Target, a DUF2726 domain-containing protein from Ruminococcus: MNNTYNPLPQYKQMQYINTYGFYPYKERKLLTNNEYRFYYNLVQLADKYNLSVQVKMRLADIIEVDKCKITNQEYMSYFGKIKSKHIDFVLTHKYTMQMIAAIELDDKSHEKQKRIERDAFVNNALTAAGIDFIRSYNFNINSLEPILIYILRKKNIIK

Starting minibinder, 79 residues: NKIKEYERELEELFKALKKVVKELKEVIKEYEEVGDGDTKLKKDLLVIIMYLAGQVIQRIAEIAITAVKYAKEEEKERQ

The site on the target is mostly helical. One side offers E74, Y78 and K81, the middle runs from I116 to T127 beside a strand carrying D132, F133 and I134, and the other side includes P146, I147, Y150 and K154. The binder meets it with its first two helices.

All structures and outcomes here are computed, and none has been confirmed by experiment. Each round makes one or more swaps in the incumbent, the best binder so far.

Problem. V27, on the binder's first helix, rests against target Y150. What does V27->W do?

Solution. Predicted binding is reduced. Tryptophan still meets Y150, but binder E23 loses its salt bridge to target K154, and binder I48 leaves target P146. The large ring probably displaces its neighbors.

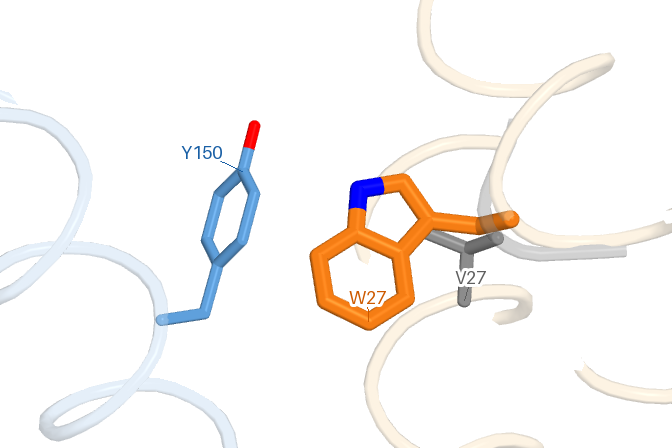
V27->W beside target Y150, with the old side chain gray, the new one orange and the target blue. The close-ups each come from a single predicted structure, whose polar contacts are dashed; the text follows the consensus of the predictions, so the two can differ.

Problem. Binder E23 hydrogen-bonds to target Y150 and pairs with K154. On the binder's second helix, Q55 bonds to target N123 and I65 touches target E117. How do E23->M, Q55->A and I65->T fare?

Solution. They are expected to reduce affinity sharply. No reliable bound arrangement emerges, so new contacts cannot be read. Removing polar links may contribute, but no swap is isolated.

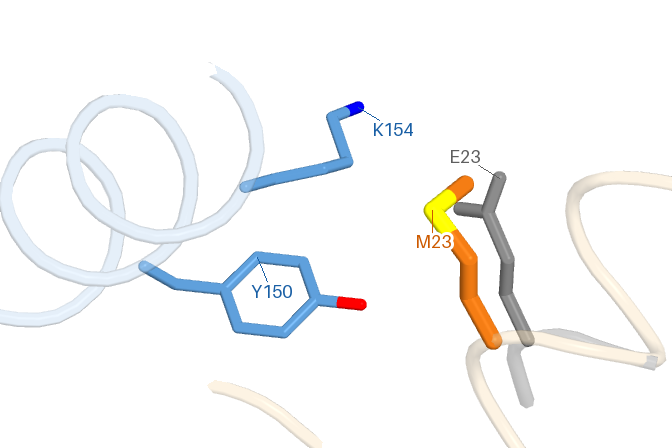
E23->M with target Y150 and K154.

Problem. Binder Y51 lies against target I134 and I147 and hydrogen-bonds to the F133 backbone, while binder E23 and V27 both meet target Y150. What follows from E23->W, V27->F and Y51->W?

Solution. Predicted binding is greatly reduced. W51 keeps tyrosine's contacts and adds target D132, Y150 and I151. F27 also meets Y150, while W23 only grazes it and cannot form the salt bridge. Aromatic crowding or the missing charge pair may outweigh whatever W51 offers.

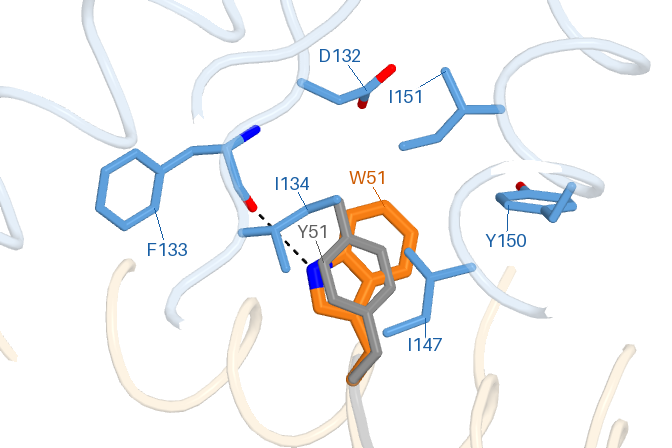
Y51->W among target D132, F133, I134, I147, Y150 and I151.

Problem. Binder D44 touches target P146, binder R59 hydrogen-bonds to target N123, N124 and T127, and binder E62 meets target A120, F121 and N124. What is the effect of D44->F, R59->N and E62->Y?

Solution. Predicted binding is essentially unchanged, and the incumbent stays. F44 covers target P146 and I149, N59 bonds only to N124, and Y62 lies on E117, A120 and F121. Binder E9 loses its links to target Y78 and K81, so added packing may offset lost polar contacts.

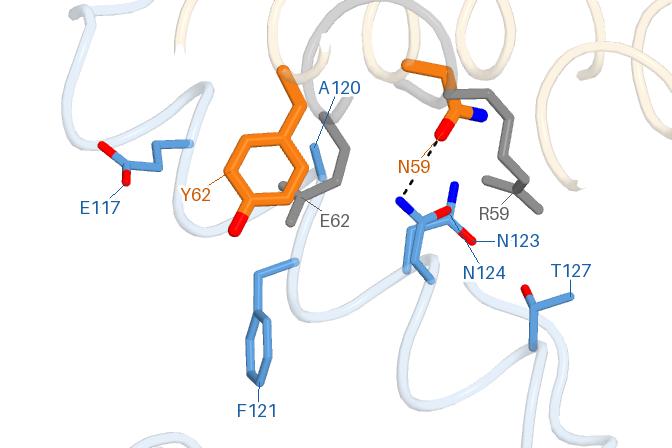
E62->Y and R59->N with target E117, A120, F121, N123, N124 and T127.

Problem. Binder E9 bonds to target Y78 and K81, binder Y51 spans the target's strand and I147, and binder A61 skims target I116 and A120. What happens with E9->F, Y51->I and A61->Y?

Solution. Predicted binding is severely reduced, and the binder cannot be placed with confidence. Plausible causes include the lost charge at 9, the shorter reach at 51 and the extra bulk at 61.

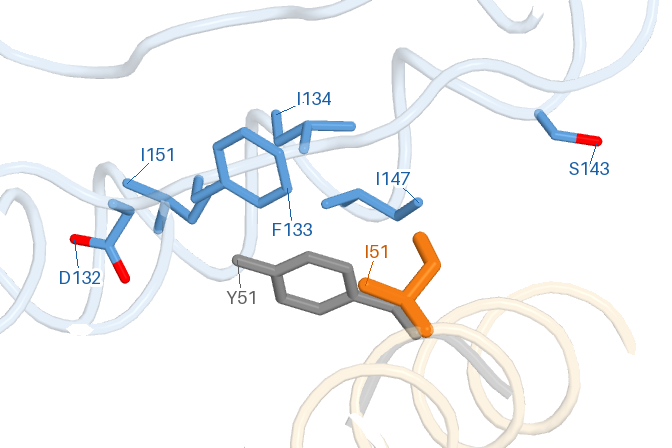
Y51->I laid onto the incumbent's pose, near target F133, I134 and I147.

Problem. Binder Q58 sits against target D119 and N123. How does Q58->L compare?

Solution. Predicted binding is improved, and this design becomes the incumbent. Leucine keeps both neighbors and adds target A120 and F133, whose methyl group and ring probably suit a nonpolar partner. The gain comes even though binder R59 loses its hydrogen bonds, suggesting that they matter less than this packing.

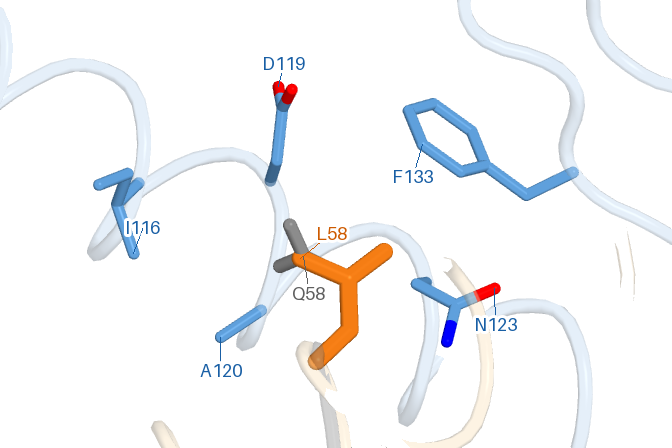
Q58->L with target I116, D119, A120, N123 and F133.

Problem. Binder L58 now contacts target D119, A120, N123 and F133, with binder E62 on target A120 and N124 and binder I65 on target E117. What do L58->E, E62->I and I65->A bring?

Solution. This round is expected to reduce affinity. E58 gains a hydrogen bond to target N123 and a salt bridge to R135, but leaves A120 and F133. I62 makes only glancing contact, and A65 makes none that persists. The polar gains apparently fail to repay the lost packing.

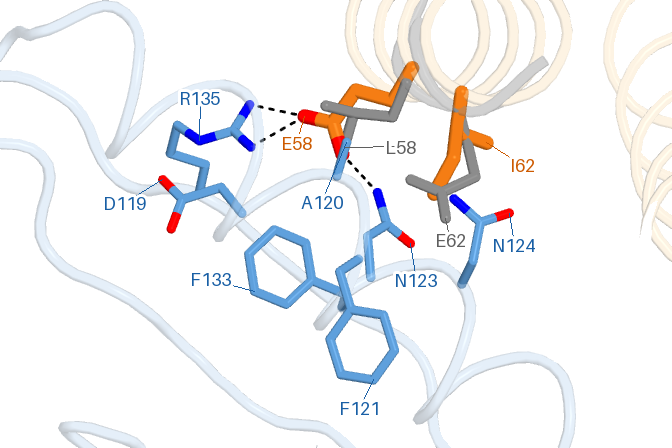
L58->E and E62->I near target A120, F121, N123, F133 and R135.

Problem. Starting again from binder L58 against target A120 and F133, what does L58->N do alone?

Solution. Predicted binding is reduced. Asparagine bonds to the target's D119 backbone and touches A120 and N123, but misses F133. Although binder R59 regains its hydrogen bonds, nonpolar coverage again seems more valuable.

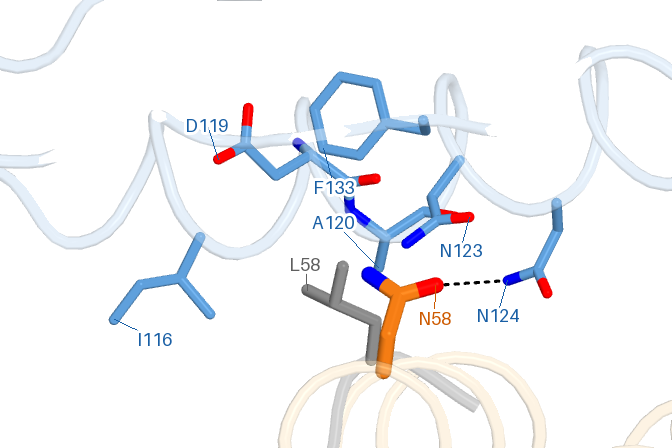
L58->N with target D119, A120, N123 and F133.

Problem. Binder V47 touches target S143, P146 and I147, binder I48 touches P146 and Y150, and binder L52 touches Y150. How do V47->H, I48->M and L52->F turn out?

Solution. Together they are expected to reduce affinity greatly. H47 retains only S143, M48 adds I147, and F52 stays on Y150. Binder V27 loses Y150, and binder E23 loses its salt bridge. This patch may fit compact aliphatic side chains better than longer or more polar ones.

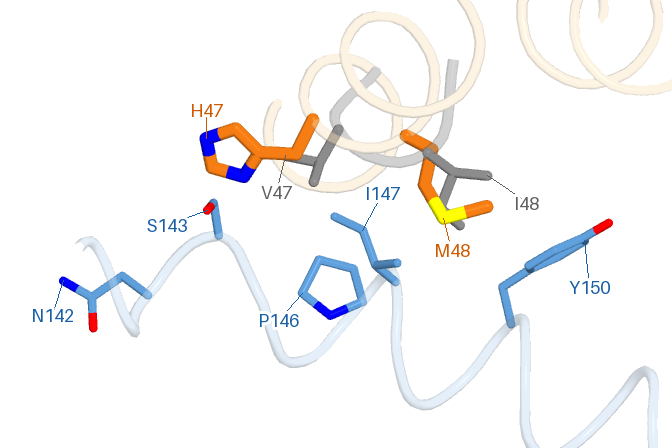
V47->H and I48->M facing target S143, P146, I147 and Y150.

Problem. Binder L58 has acidic D119 among its target neighbors, along with A120, N123 and F133. What comes of L58->K?

Solution. Predicted binding is reduced. Lysine touches the same residues without forming a salt bridge, and binder E62 loses target A120. The contacts explain little, though partly burying a charge may be costly.

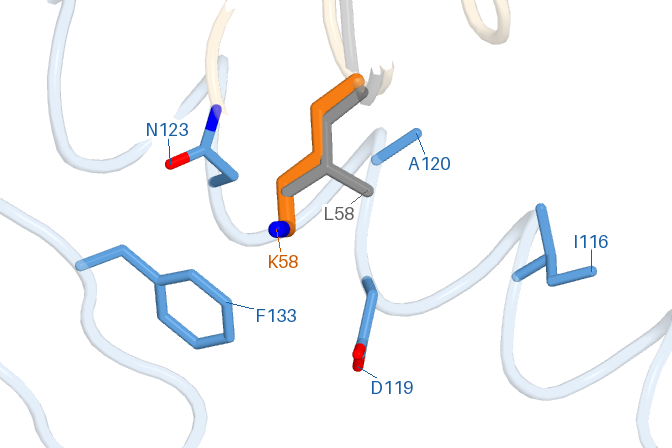
L58->K with target D119, A120, N123 and F133.

Problem. Binder E62 lies on target A120 and N124. Does E62->F make a difference?

Solution. Predicted binding is about unchanged, so the swap is not kept. The ring adds target F121, and binder R59 regains a bond to target T127. Position 62 seems to tolerate an aromatic group without profiting from it.

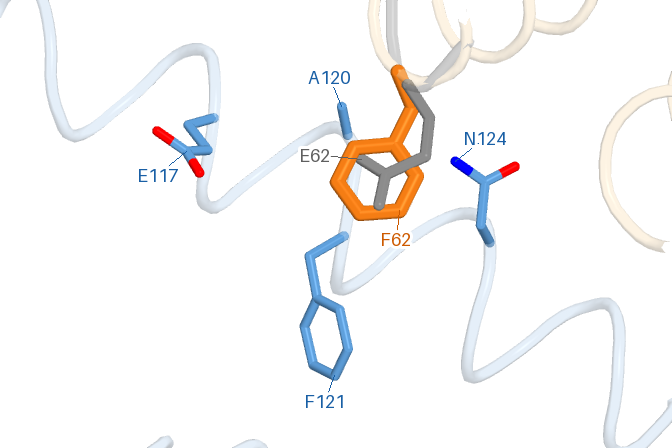
E62->F with target E117, A120, F121 and N124.

Problem. In the incumbent, binder Q55 hydrogen-bonds to target N123 and the F133 backbone. What does Q55->I change?

Solution. It leaves predicted binding roughly unchanged, and Q55 stays. Isoleucine only brushes those residues, while binder R59 bonds to target T127. Glutamine's bonds may be worth little more than those it could make with water.

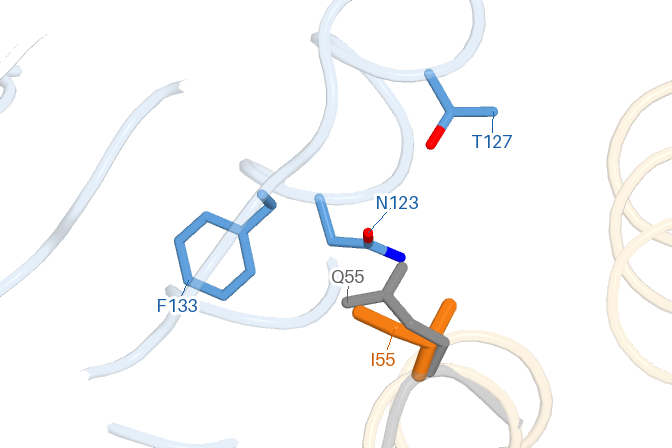
Q55->I beside target N123, T127 and F133.

Problem. Binder L52 rests on target Y150, and binder L58 and E62 share target A120. What results from L52->K, L58->F and E62->Q?

Solution. Predicted binding is strongly reduced. K52 still touches Y150 but sits near the like charge of target K154. F58 loses target D119 and F133, while Q62 bonds to N124 and the A120 backbone. Binder E9 also loses its polar links. Repulsion and poorer packing are both plausible causes.

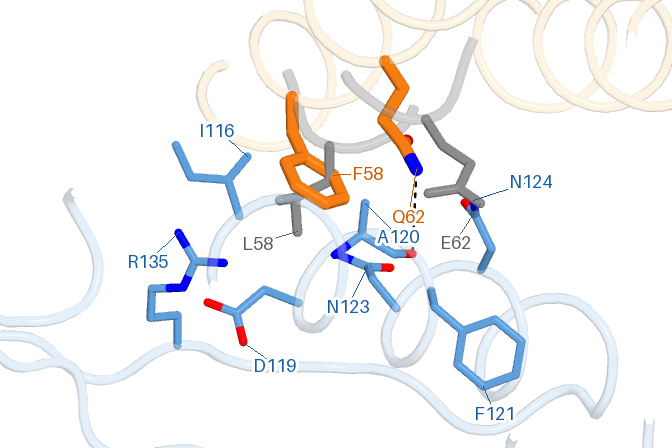
L58->F and E62->Q near target D119, A120, F121, N123 and N124.

Problem. Binder D44 meets target P146, binder Y51 meets target F133, I134 and I147, and binder E62 meets target A120 and N124. How do D44->A, Y51->W and E62->M fare?

Solution. The combination is expected to enhance affinity, and all three swaps enter the incumbent. A44 keeps P146, and M62 adds target F121. W51 preserves the F133 backbone bond and extends to target D132, Y150 and I151. Its broad ring, which can still donate a hydrogen bond, is a likely contributor, though removing the acids may also help.

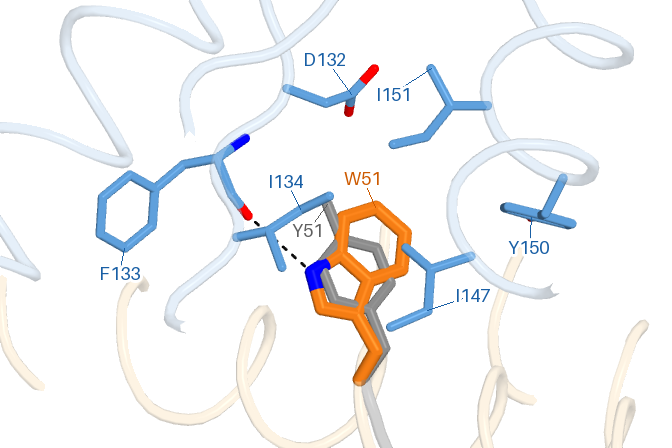
Y51->W with target D132, F133, I134, I147, Y150 and I151.

Problem. Binder E23 pairs with target K154, binder W51 bridges the target's strand and helix, and binder M62 covers target A120, F121 and N124. What happens with E23->K, W51->R and M62->F?

Solution. Predicted binding is drastically reduced, with no dependable model of the complex. Since F62 is tolerated in an earlier round, suspicion falls on lysine facing target K154 and arginine among the target's isoleucines.

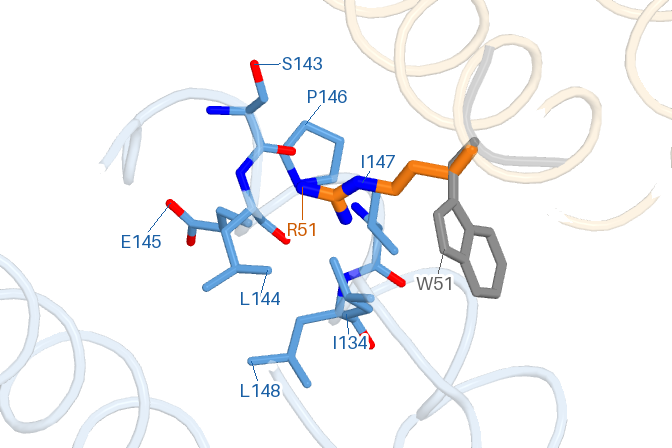
W51->R laid onto the incumbent's pose, near target I134, S143, P146 and I147.

Problem. Binder E23 and V27 engage target Y150, while binder L58 sits on target D119, A120, N123 and F133. What do E23->I, V27->I and L58->F produce?

Solution. They are expected to reduce affinity. F58 keeps leucine's contacts, but both isoleucines scarcely reach Y150, binder L52 leaves it, and the salt bridge to target K154 disappears. A looser hold around Y150 is the likelier explanation.

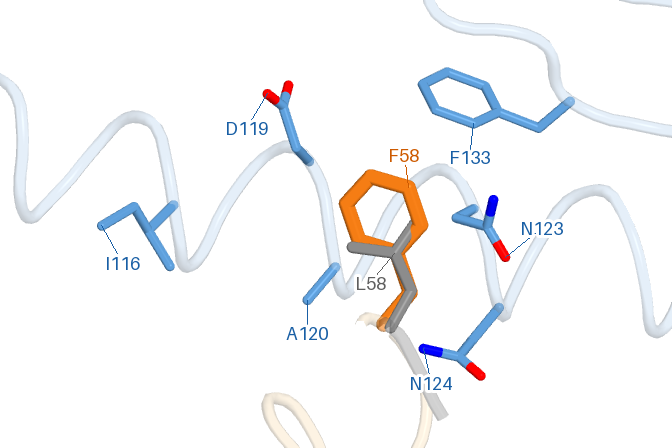
L58->F with target D119, A120, N123, N124 and F133.

Problem. Binder W51 and L52 both touch target Y150, and binder W51 and L58 both reach target F133. What is the effect of W51->V, L52->F and L58->N?

Solution. Predicted binding is heavily reduced, and the binder's placement is uncertain. Valine lacks tryptophan's reach and hydrogen-bond donor, and N58 is unfavorable alone, so neighboring anchors may weaken together.

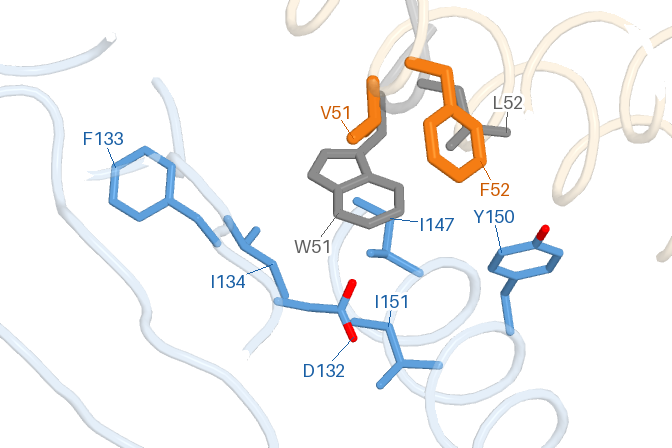
W51->V and L52->F near target F133, I134, I147, Y150 and I151.

The best design overall carries D44->A, Y51->W, Q58->L and E62->M, and its predicted binding is greatly improved over the start: NKIKEYERELEELFKALKKVVKELKEVIKEYEEVGDGDTKLKKALLVIIMWLAGQVILRIAMIAITAVKYAKEEEKERQ

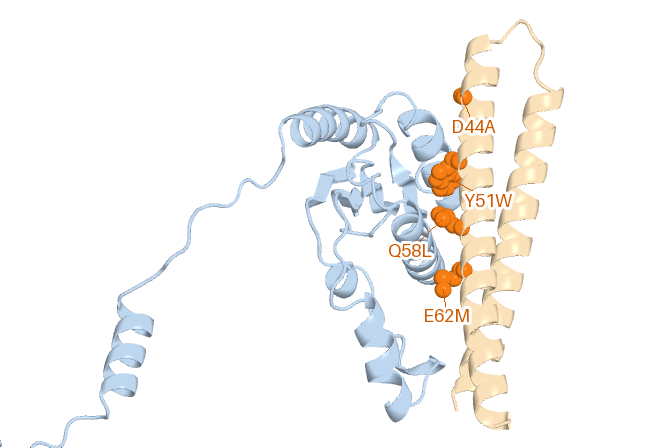
The final complex, with the target pale blue, the binder pale orange and the side chains that differ from the start as orange spheres.

The predictions favor a largely nonpolar face on the binder's second helix. The clearest case is position 58, where leucine against target A120 and F133 outperforms glutamine, asparagine and lysine. At 51 they favor a large aromatic that covers target I134 and I147 while bonding to the F133 backbone, with tryptophan's gain seen only alongside A44 and M62. Binder positions 55 and 62 are more forgiving, and the hydrogen bonds of binder R59 appear dispensable.

Around target P146 and Y150, the favored binder keeps compact aliphatic residues at 27, 47, 48 and 52. It also keeps E23 opposite target K154 and E9 opposite target K81, although most of this evidence comes from combined swaps. The predictions argue against tryptophan at 27, positive charge near target K154, small or charged residues at 51, and trading the packing at 58 for polar bonds.